# Recognition of a PIN domain by a helical minibinder

The starting design was a 74-residue minibinder that rested its second and third helices against its target, a PIN domain-containing protein from Gammaproteobacteria.

Target sequence: MNLVVDASVALKWFFREREDEDDVEPALALLADIGNDHCRLWQPPHFLAEVAAVLAREKPEAARDDLTDLRLLQWQIVDNQFTYELAIDLSIRLRHHLFDTLYHAAAMRTGDAILVTADETYFNKARHLGGIVLLSDFPQSLP

Starting binder: MKKIKEKFQAYKKIFKEELKEYKKDPEYVMLFTIFEIIEKNGINEEKFEPIKKRLEKLSKKNPKIYKKFKKLIK

Computed backbone of the complex, before any changes:
Amino acid sequence: MNLVVDASVALKWFFREREDEDDVEPALALLADIGNDHCRLWQPPHFLAEVAAVLAREKPEAARDDLTDLRLLQWQIVDNQFTYELAIDLSIRLRHHLFDTLYHAAAMRTGDAILVTADETYFNKARHLGGIVLLSDFPQSLP
Amino acid sequence: MKKIKEKFQAYKKIFKEELKEYKKDPEYVMLFTIFEIIEKNGINEEKFEPIKKRLEKLSKKNPKIYKKFKKLIK
């Protein structure tokens, strides 16, 4: 029940349902599990900044309030040399930018934690390494 | 005030009933999640203020919420 979420998942908590159907229901189920202590969040240090950047661009009037709500969820920071080394290795091996691989590395370096992502491009590149699940399969993919 | 905890629980109880109709609305799910987290981490006026602000915002969209919380707002 230790999770890392990336910005693709967290942002679904702050945008209304869209016509293009972007996995809002599983994102809300995950949010409820944080509230009732079924899940515990671990995050790399850049998580808050990444979400804040999108909020500032896409919904500037609500961005400050949404960021306050996000901070109230609380999480443990994963910020150590081994996590960065793993993230660099993943970035090189998968040819994928570091800010995404940091989430996966944080999960892989945190006991039995799993990254939940809505980014299908990264998921398809990285699924063979384990420690990652697609949001649309959560919680059906977890034991 | 000695009644801040009782006021918080009254707000949470009323909102939990409304959540039954709005399970798919991110604003409602997020607000209830915050209720649960604040309840676990300790209730005080500073932590309760964001909840009141968001209930006021929802009340503009849903008059039924305003009526239910009107008696509790000071």

Binder helix 2 lay along a hydrophobic patch, with Met30 reaching the target's Trp13, Phe14, Leu31, Asp69 and Leu73. Helix 3 turned basic side chains toward the target's Asp65 and Asp69. Every structure and outcome here was computed, not measured in a laboratory. Each step altered the parent sequence, meaning the best binder up to that point.

## The acidic patch

The first step put glutamine in place of Arg54, which had formed a salt bridge with the target's Asp69 and a hydrogen bond to the backbone of Asp65. The variant's predicted affinity was lower than that of the parent sequence. Gln54 still touched Asp69 but made neither bond, suggesting that this acidic surface rewarded a positive charge.

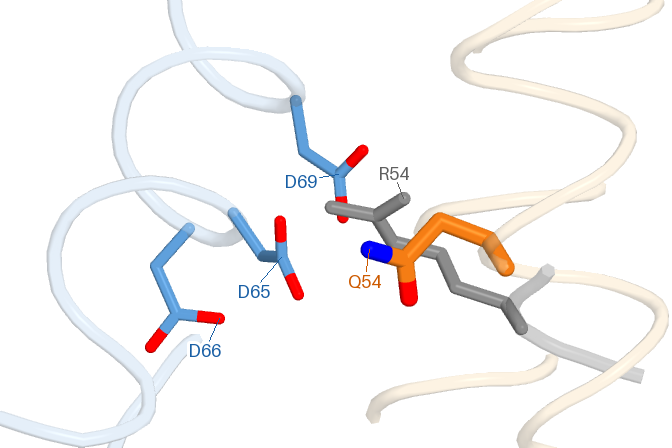
Glutamine (orange) in place of Arg54 (gray), with target Asp65, Asp66 and Asp69 (blue). Here and below, any dashes link polar atoms that lie close in one sampled model; the text goes by what most predictions agree on, which may be fewer bonds.

## The face of helix 2

Next came alanine in place of Thr33, valine in place of Ile37 and arginine in place of Lys40. On the target, the threonine had touched Leu31 and Gly35, the isoleucine had met Leu73, and the lysine had paired with Asp37. The binder bearing these swaps was predicted to stick better than the parent sequence, and all three were carried forward.

Ala33 kept Leu31, Val37 added Gln74, and Arg40 retained the salt bridge while hydrogen bonding to the target backbone at Ile34 and Gly35. Smaller side chains may have let the helix settle while arginine capped the end of a target helix, though no swap was isolated.

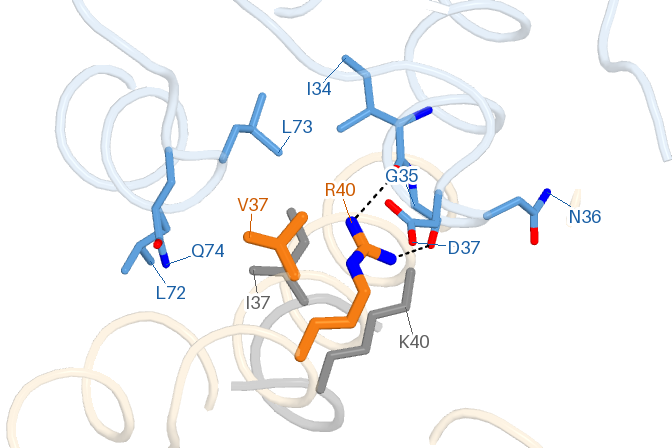
Arginine in place of Lys40 and valine in place of Ile37, with target Ile34, Gly35, Asp37, Leu73 and Gln74.

The third step placed arginine at Glu27, glutamate at Ala33 and serine at Asn41. The old residues had, respectively, paired with the target's Arg16, touched Leu31 and hydrogen bonded to Gln74. In predicted binding, the advantage went to the parent sequence. Ser41 kept its hydrogen bond, but Arg27 found no steady partner. Glu33 spread onto target Ala32 and Gly35, while binder Pro26 and Val29 left target Leu28, perhaps because the longer side chain levered the helix away.

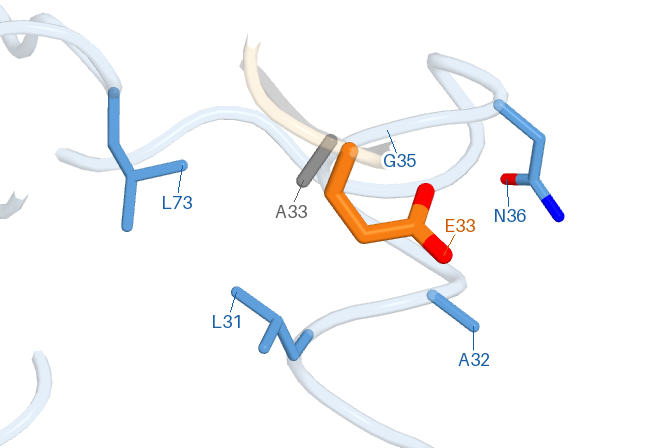
Glutamate in place of Ala33, with target Leu31, Ala32 and Gly35.

Tryptophan in place of Val29, tyrosine in place of Met30 and glutamine in place of Phe32 followed. The valine had covered the target's Leu28, Leu31 and Ala32, the methionine had filled the pocket beside Trp13, and the phenylalanine had lain over Gly35 and Asn36. Modelling suggested poorer binding. The binder shifted, Trp29 only grazed Leu28, and Gln32 had no lasting contact. Tyr30 hydrogen bonded to Asp69 but lost Trp13 and Leu73. The new rings were probably too bulky for the original seating.

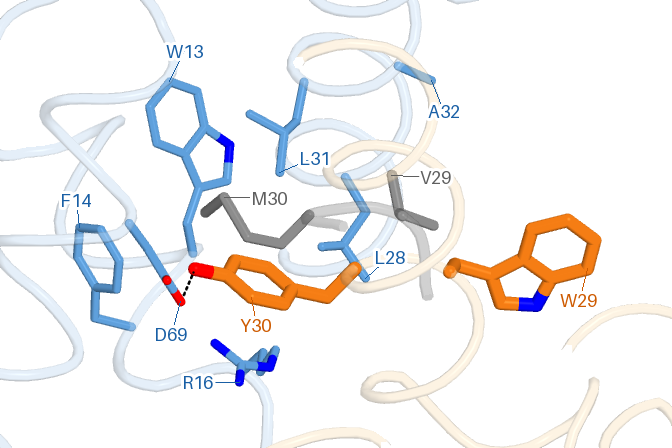
Tyrosine in place of Met30 and tryptophan in place of Val29, with target Trp13, Phe14, Leu28, Leu31 and Asp69.

## Helix 3 beside the target's Asp69

The fifth step put histidine in place of Pro50, which had touched the target's Thr68 and Leu72, and lysine in place of Arg54, then paired with Asp66 and Asp69. Set against the parent sequence, the variant's computed affinity came out ahead, and both swaps were kept.

His50 preserved the proline's contacts, reached Asp65 and hydrogen bonded to Asp69. Lys54 paired with Asp69 alone, and binder Ile38 came against target Leu72. Removing a proline may also have steadied helix 3, but this step could not divide the credit.

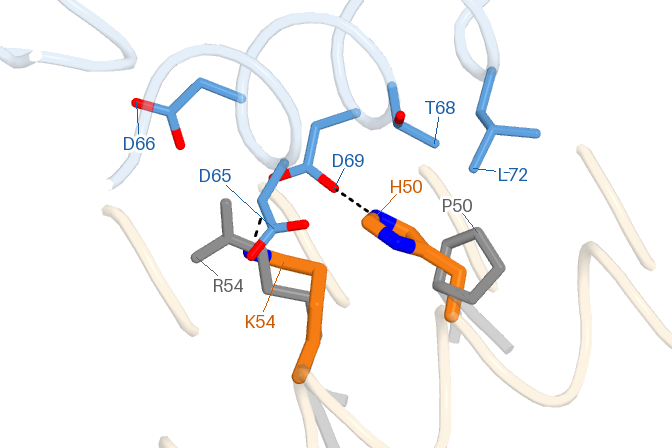
Histidine in place of Pro50 and lysine in place of Arg54, with target Asp65, Asp66, Thr68, Asp69 and Leu72.

## The hydrophobic pocket and its rim

Phenylalanine in place of Met30, the pocket residue, was combined with glutamine in place of Glu36 and leucine in place of Lys47, which had touched the target's Gly35 and Leu72, respectively. Predicted affinity was lower than for the parent sequence. Phe30 met all of methionine's partners and Gln36 hydrogen bonded to Asn36, but Leu47 scarcely reached Leu72, and binder Phe32 left target Gly35 and Asn36. Either the rigid ring or the loosened contact at position 47 could have been responsible.

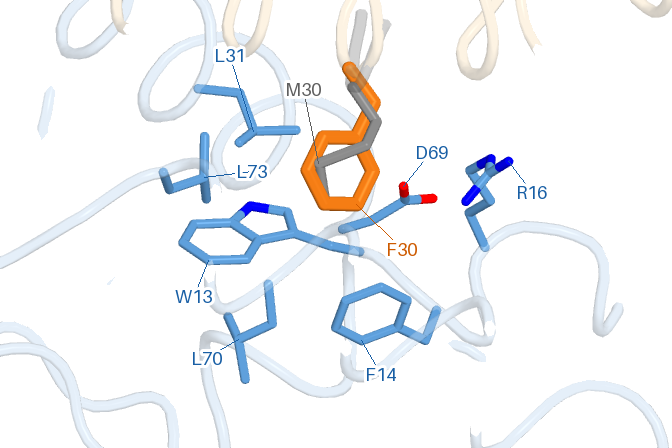
Phenylalanine in place of Met30, with target Trp13, Phe14, Leu31, Asp69 and Leu73.

The seventh step put threonine in place of both Val29 and Ala33, which shared the target's Leu31, and lysine in place of Arg40, which held Asp37 and the nearby backbone. This binder was expected to stick less well than the parent sequence. Thr29 kept valine's contacts, Thr33 gained contacts including a hydrogen bond to the Leu31 backbone, and Lys40 retained only the salt bridge. Binder Met30 meanwhile lost target Trp13 and Leu73, so added bulk at the rim may have lifted it from the pocket.

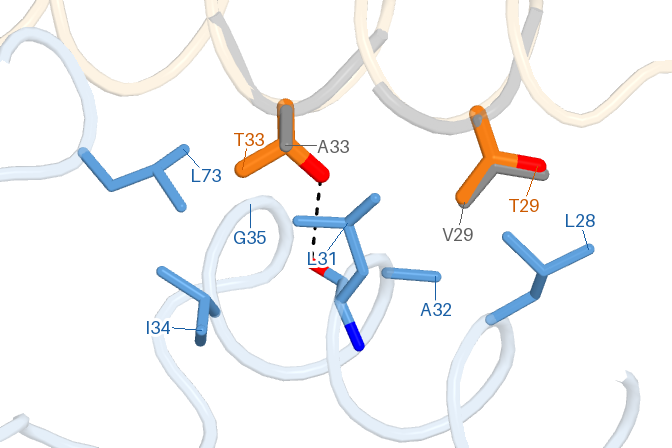
Threonine in place of Ala33 and Val29, with target Leu28, Leu31, Ala32, Ile34, Gly35 and Leu73.

Alanine then went in place of Glu36, beside the target's Gly35, and arginine in place of Asn41, which had hydrogen bonded to Gln74. The predicted comparison with the parent sequence was a tie, and neither swap was kept. Both new residues touched the same neighbours, although the hydrogen bond disappeared. These edge positions seemed to ask little of their side chains.

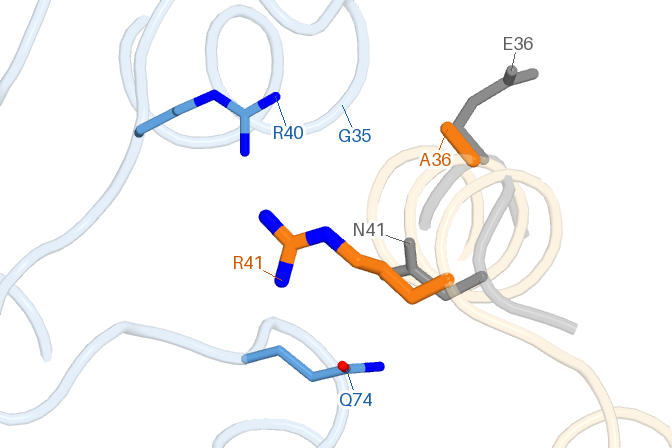
Arginine in place of Asn41 and alanine in place of Glu36, with the target's Gly35, Arg40 and Gln74.

The ninth step introduced alanine in place of Val29, glutamate in place of Met30 and aspartate in place of Glu36. The old residues had met the target around Leu28, in the pocket and at Gly35, respectively. The calculation suggested far poorer binding. Asp36 stayed on Gly35, but Ala29 merely brushed Leu28, and Glu30 lost Trp13, Phe14 and Leu73 while lying near Asp69. A carboxylate in a greasy pocket, beside another negative charge, was a likely source of harm.

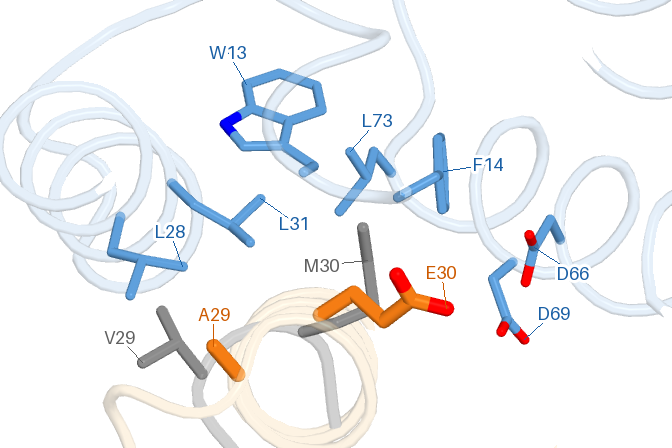
Glutamate in place of Met30 and alanine in place of Val29, with target Trp13, Phe14, Leu28, Leu31 and Asp69.

Tyrosine in place of Val37, which had rested on the target's Leu73 and Gln74, came with glutamine in place of Asn41, the hydrogen bond partner of Gln74. The variant's modelled affinity came out far behind that of the parent sequence. Tyr37 bonded to the Leu73 backbone and extended to target Ile34 and Gly35, while Gln41 simply touched Gln74. Binder Arg40 lost its bonds to target Ile34 and Asp37, so the ring had probably crowded it aside.

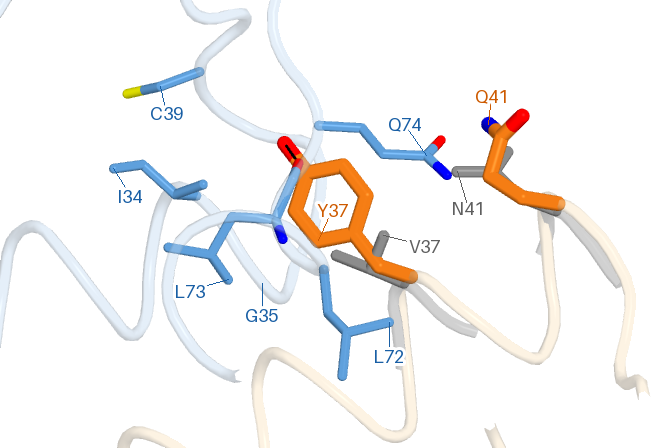
Tyrosine in place of Val37 and glutamine in place of Asn41, with target Ile34, Gly35, Leu73 and Gln74.

The eleventh step put leucine in place of Met30 in the pocket, phenylalanine in place of Ala33 over the target's Leu31, and aspartate in place of Glu36 beside Gly35. Predicted affinity was far lower than that of the parent sequence. Leu30 fell short of Leu73, and Asp36 made only glancing contact. Phe33 occupied target Leu28, Leu31 and Ala32, where binder Pro26 and Val29 lost contacts. The ring appeared to displace its own neighbours, though leucine's shorter reach may have contributed.

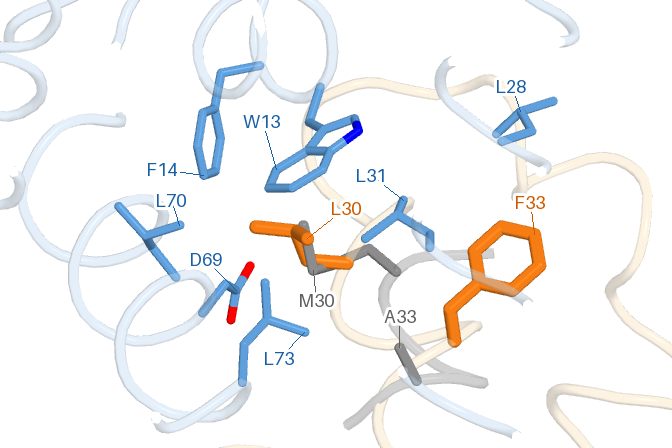
Leucine in place of Met30 and phenylalanine in place of Ala33, with target Trp13, Phe14, Leu28, Leu31 and Leu73.

Glutamine in place of the pocket-filling Met30 was paired with histidine in place of Phe32, which had covered the target's Ala32, Gly35 and Asn36. The resulting binder was predicted to hold on less well than the parent sequence. Gln30 retained only Leu31 and Asp69, and His32 hardly met Asn36. Glutamine resembles methionine in length, so its withdrawal from the aromatic wall suggested that the pocket also needed a nonpolar tip.

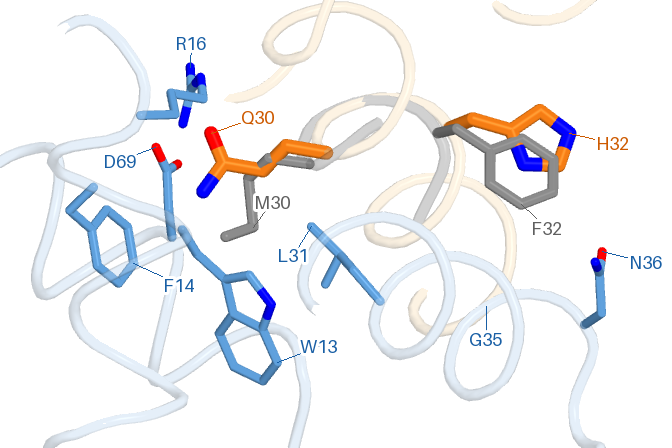
Glutamine in place of Met30 and histidine in place of Phe32, with target Trp13, Phe14, Leu31, Asn36 and Asp69.

The thirteenth step put isoleucine in place of Tyr11, asparagine in place of Val29 and tyrosine in place of Phe32. Tyr11, on helix 1, had no steady target contact, whereas the valine had met target Leu28, Leu31 and Ala32, and the phenylalanine Ala32, Gly35 and Asn36. The computed binding advantage lay with the parent sequence. Ile11 likewise found no partner, Asn29 kept only Leu28, and Tyr32 kept only Asn36, adding a hydrogen bond. That bond apparently did not repay the lost nonpolar contact.

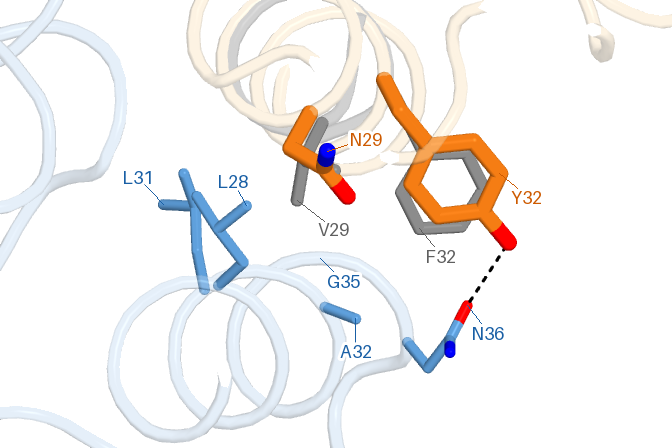
Asparagine in place of Val29 and tyrosine in place of Phe32, with target Leu28, Leu31, Ala32, Gly35 and Asn36.

## The polar flanks

Arginine was then placed at Lys54, which had formed a salt bridge with the target's Asp69. Modelling this lone swap suggested better binding, and it was carried forward. Arg54 paired with both Asp66 and Asp69 and leaned on Asp65, while binder Asp25 gained a salt bridge to target Arg16. The broad guanidinium group probably spanned the acids better than lysine could. By inference, the gain in the fifth step had come from His50.

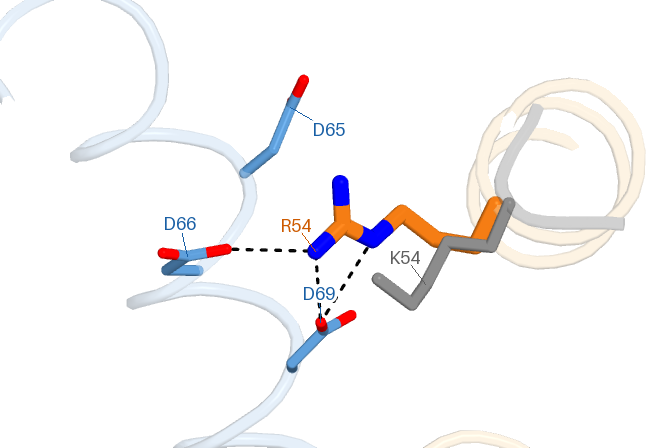
Arginine in place of Lys54, with target Asp65, Asp66 and Asp69.

The fifteenth step put glutamine in place of Glu36, which had rested against the target's Gly35. Predicted affinity came out even, and the parent sequence stood. Gln36 made the same contact, so charge seemed unimportant here. The loss in the sixth step therefore more likely arose at position 30 or 47.

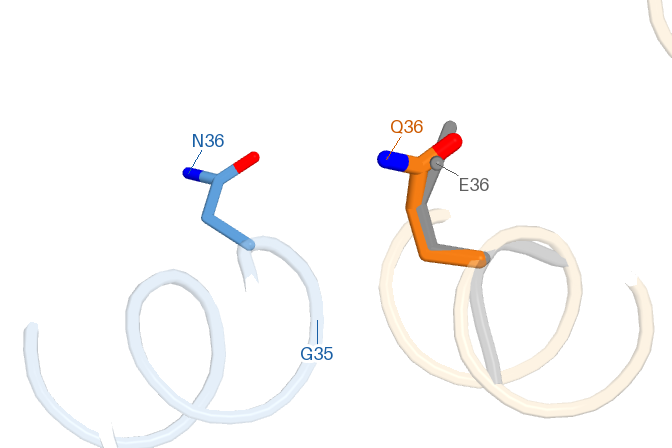
Glutamine in place of Glu36, with target Gly35 and Asn36.

Next came glycine in place of Lys24, threonine in place of Val29 and lysine in place of Arg40. The loop lysine had skimmed the target's Leu28, the valine had covered Leu28, Leu31 and Ala32, and the arginine had held Asp37 and the adjacent backbone. Computed affinity was about the same, and the parent sequence was retained.

Gly24 and Thr29 reproduced the old contacts, while Lys40 kept just the salt bridge. Arginine's backbone bonds thus seemed dispensable. The seventh step had shared two of these swaps, which pointed to Thr33 as its likely liability, although the backgrounds differed.

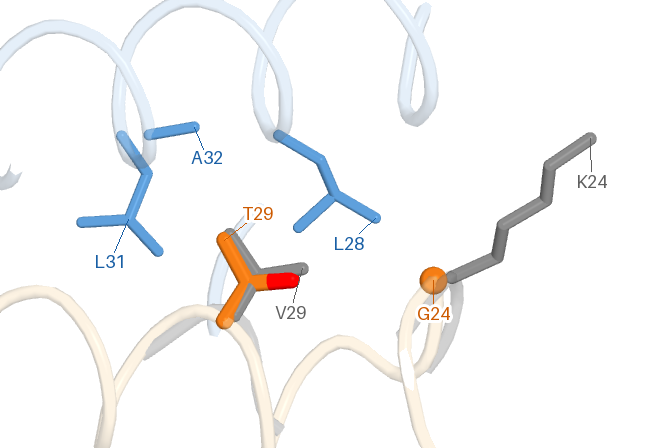
Threonine in place of Val29 and glycine in place of Lys24, with target Leu28, Leu31 and Ala32.

The seventeenth step put tyrosine in place of His50 and arginine in place of Lys53. The histidine had touched the target's Asp65, Thr68 and Leu72 and hydrogen bonded to Asp69, and the lysine had paired with Asp65. This binder was predicted to stick worse than the parent sequence. Tyr50 bonded to Asp69 and the Asp65 backbone, but Arg53 had no steady partner. Binder Lys57 took up target Asp65, while binder Arg54 lost Asp66. The larger side chains may have disturbed the arrangement of charges.

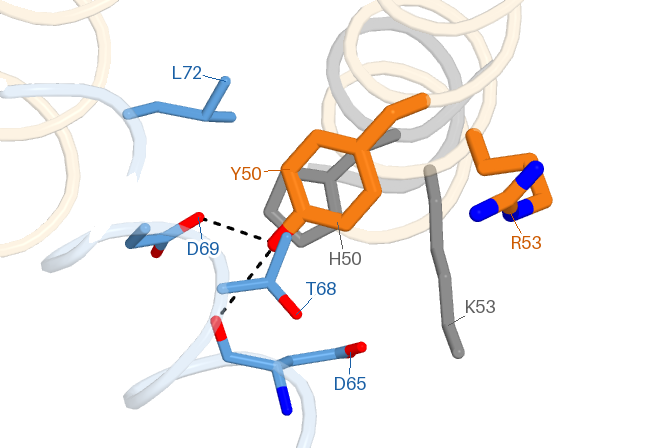
Tyrosine in place of His50 and arginine in place of Lys53, with target Asp65, Thr68, Asp69 and Leu72.

## The interface as a whole

The best design came from the fourteenth step and differed from the start by Ala33, Val37, Arg40 and His50. It was predicted to bind far better than the starting design, with a confidently modelled interface.

Final binder: MKKIKEKFQAYKKIFKEELKEYKKDPEYVMLFAIFEVIERNGINEEKFEHIKKRLEKLSKKNPKIYKKFKKLIK

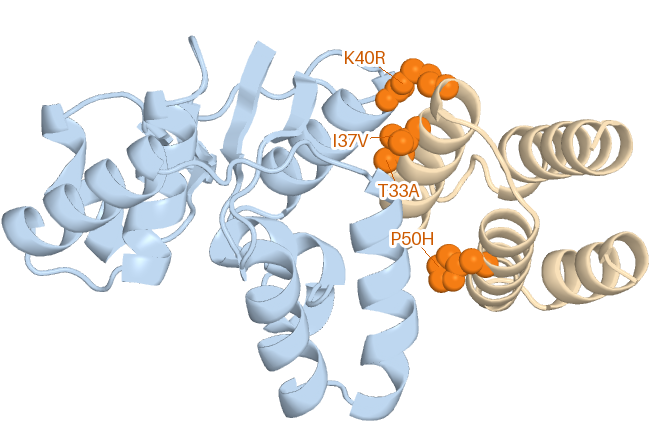
The final complex, with the target pale blue, the binder pale orange and side chains that differ from the start as orange spheres.

The predictions favored a flexible, nonpolar methionine at binder position 30, in the pocket lined by the target's Trp13, Phe14, Leu31 and Leu73. Every replacement fared worse, though each came with other swaps. Around it, they favored compact side chains (valine or threonine at 29, alanine at 33 and valine at 37), with phenylalanine at 32 covering the rim. Opposite the target's Asp65, Asp66 and Asp69, they favored histidine at 50, lysine at 53 and, on the clearest evidence, arginine at 54.

Binder position 40 accepted either arginine or lysine facing target Asp37, and positions 36 and 41 appeared tolerant. The predictions argued against polar or charged residues at 30, large rings at 29, 33 or 37, and loss of the positive charge at 54. New hydrogen bonds did not rescue variants that gave up close nonpolar packing or established salt bridges.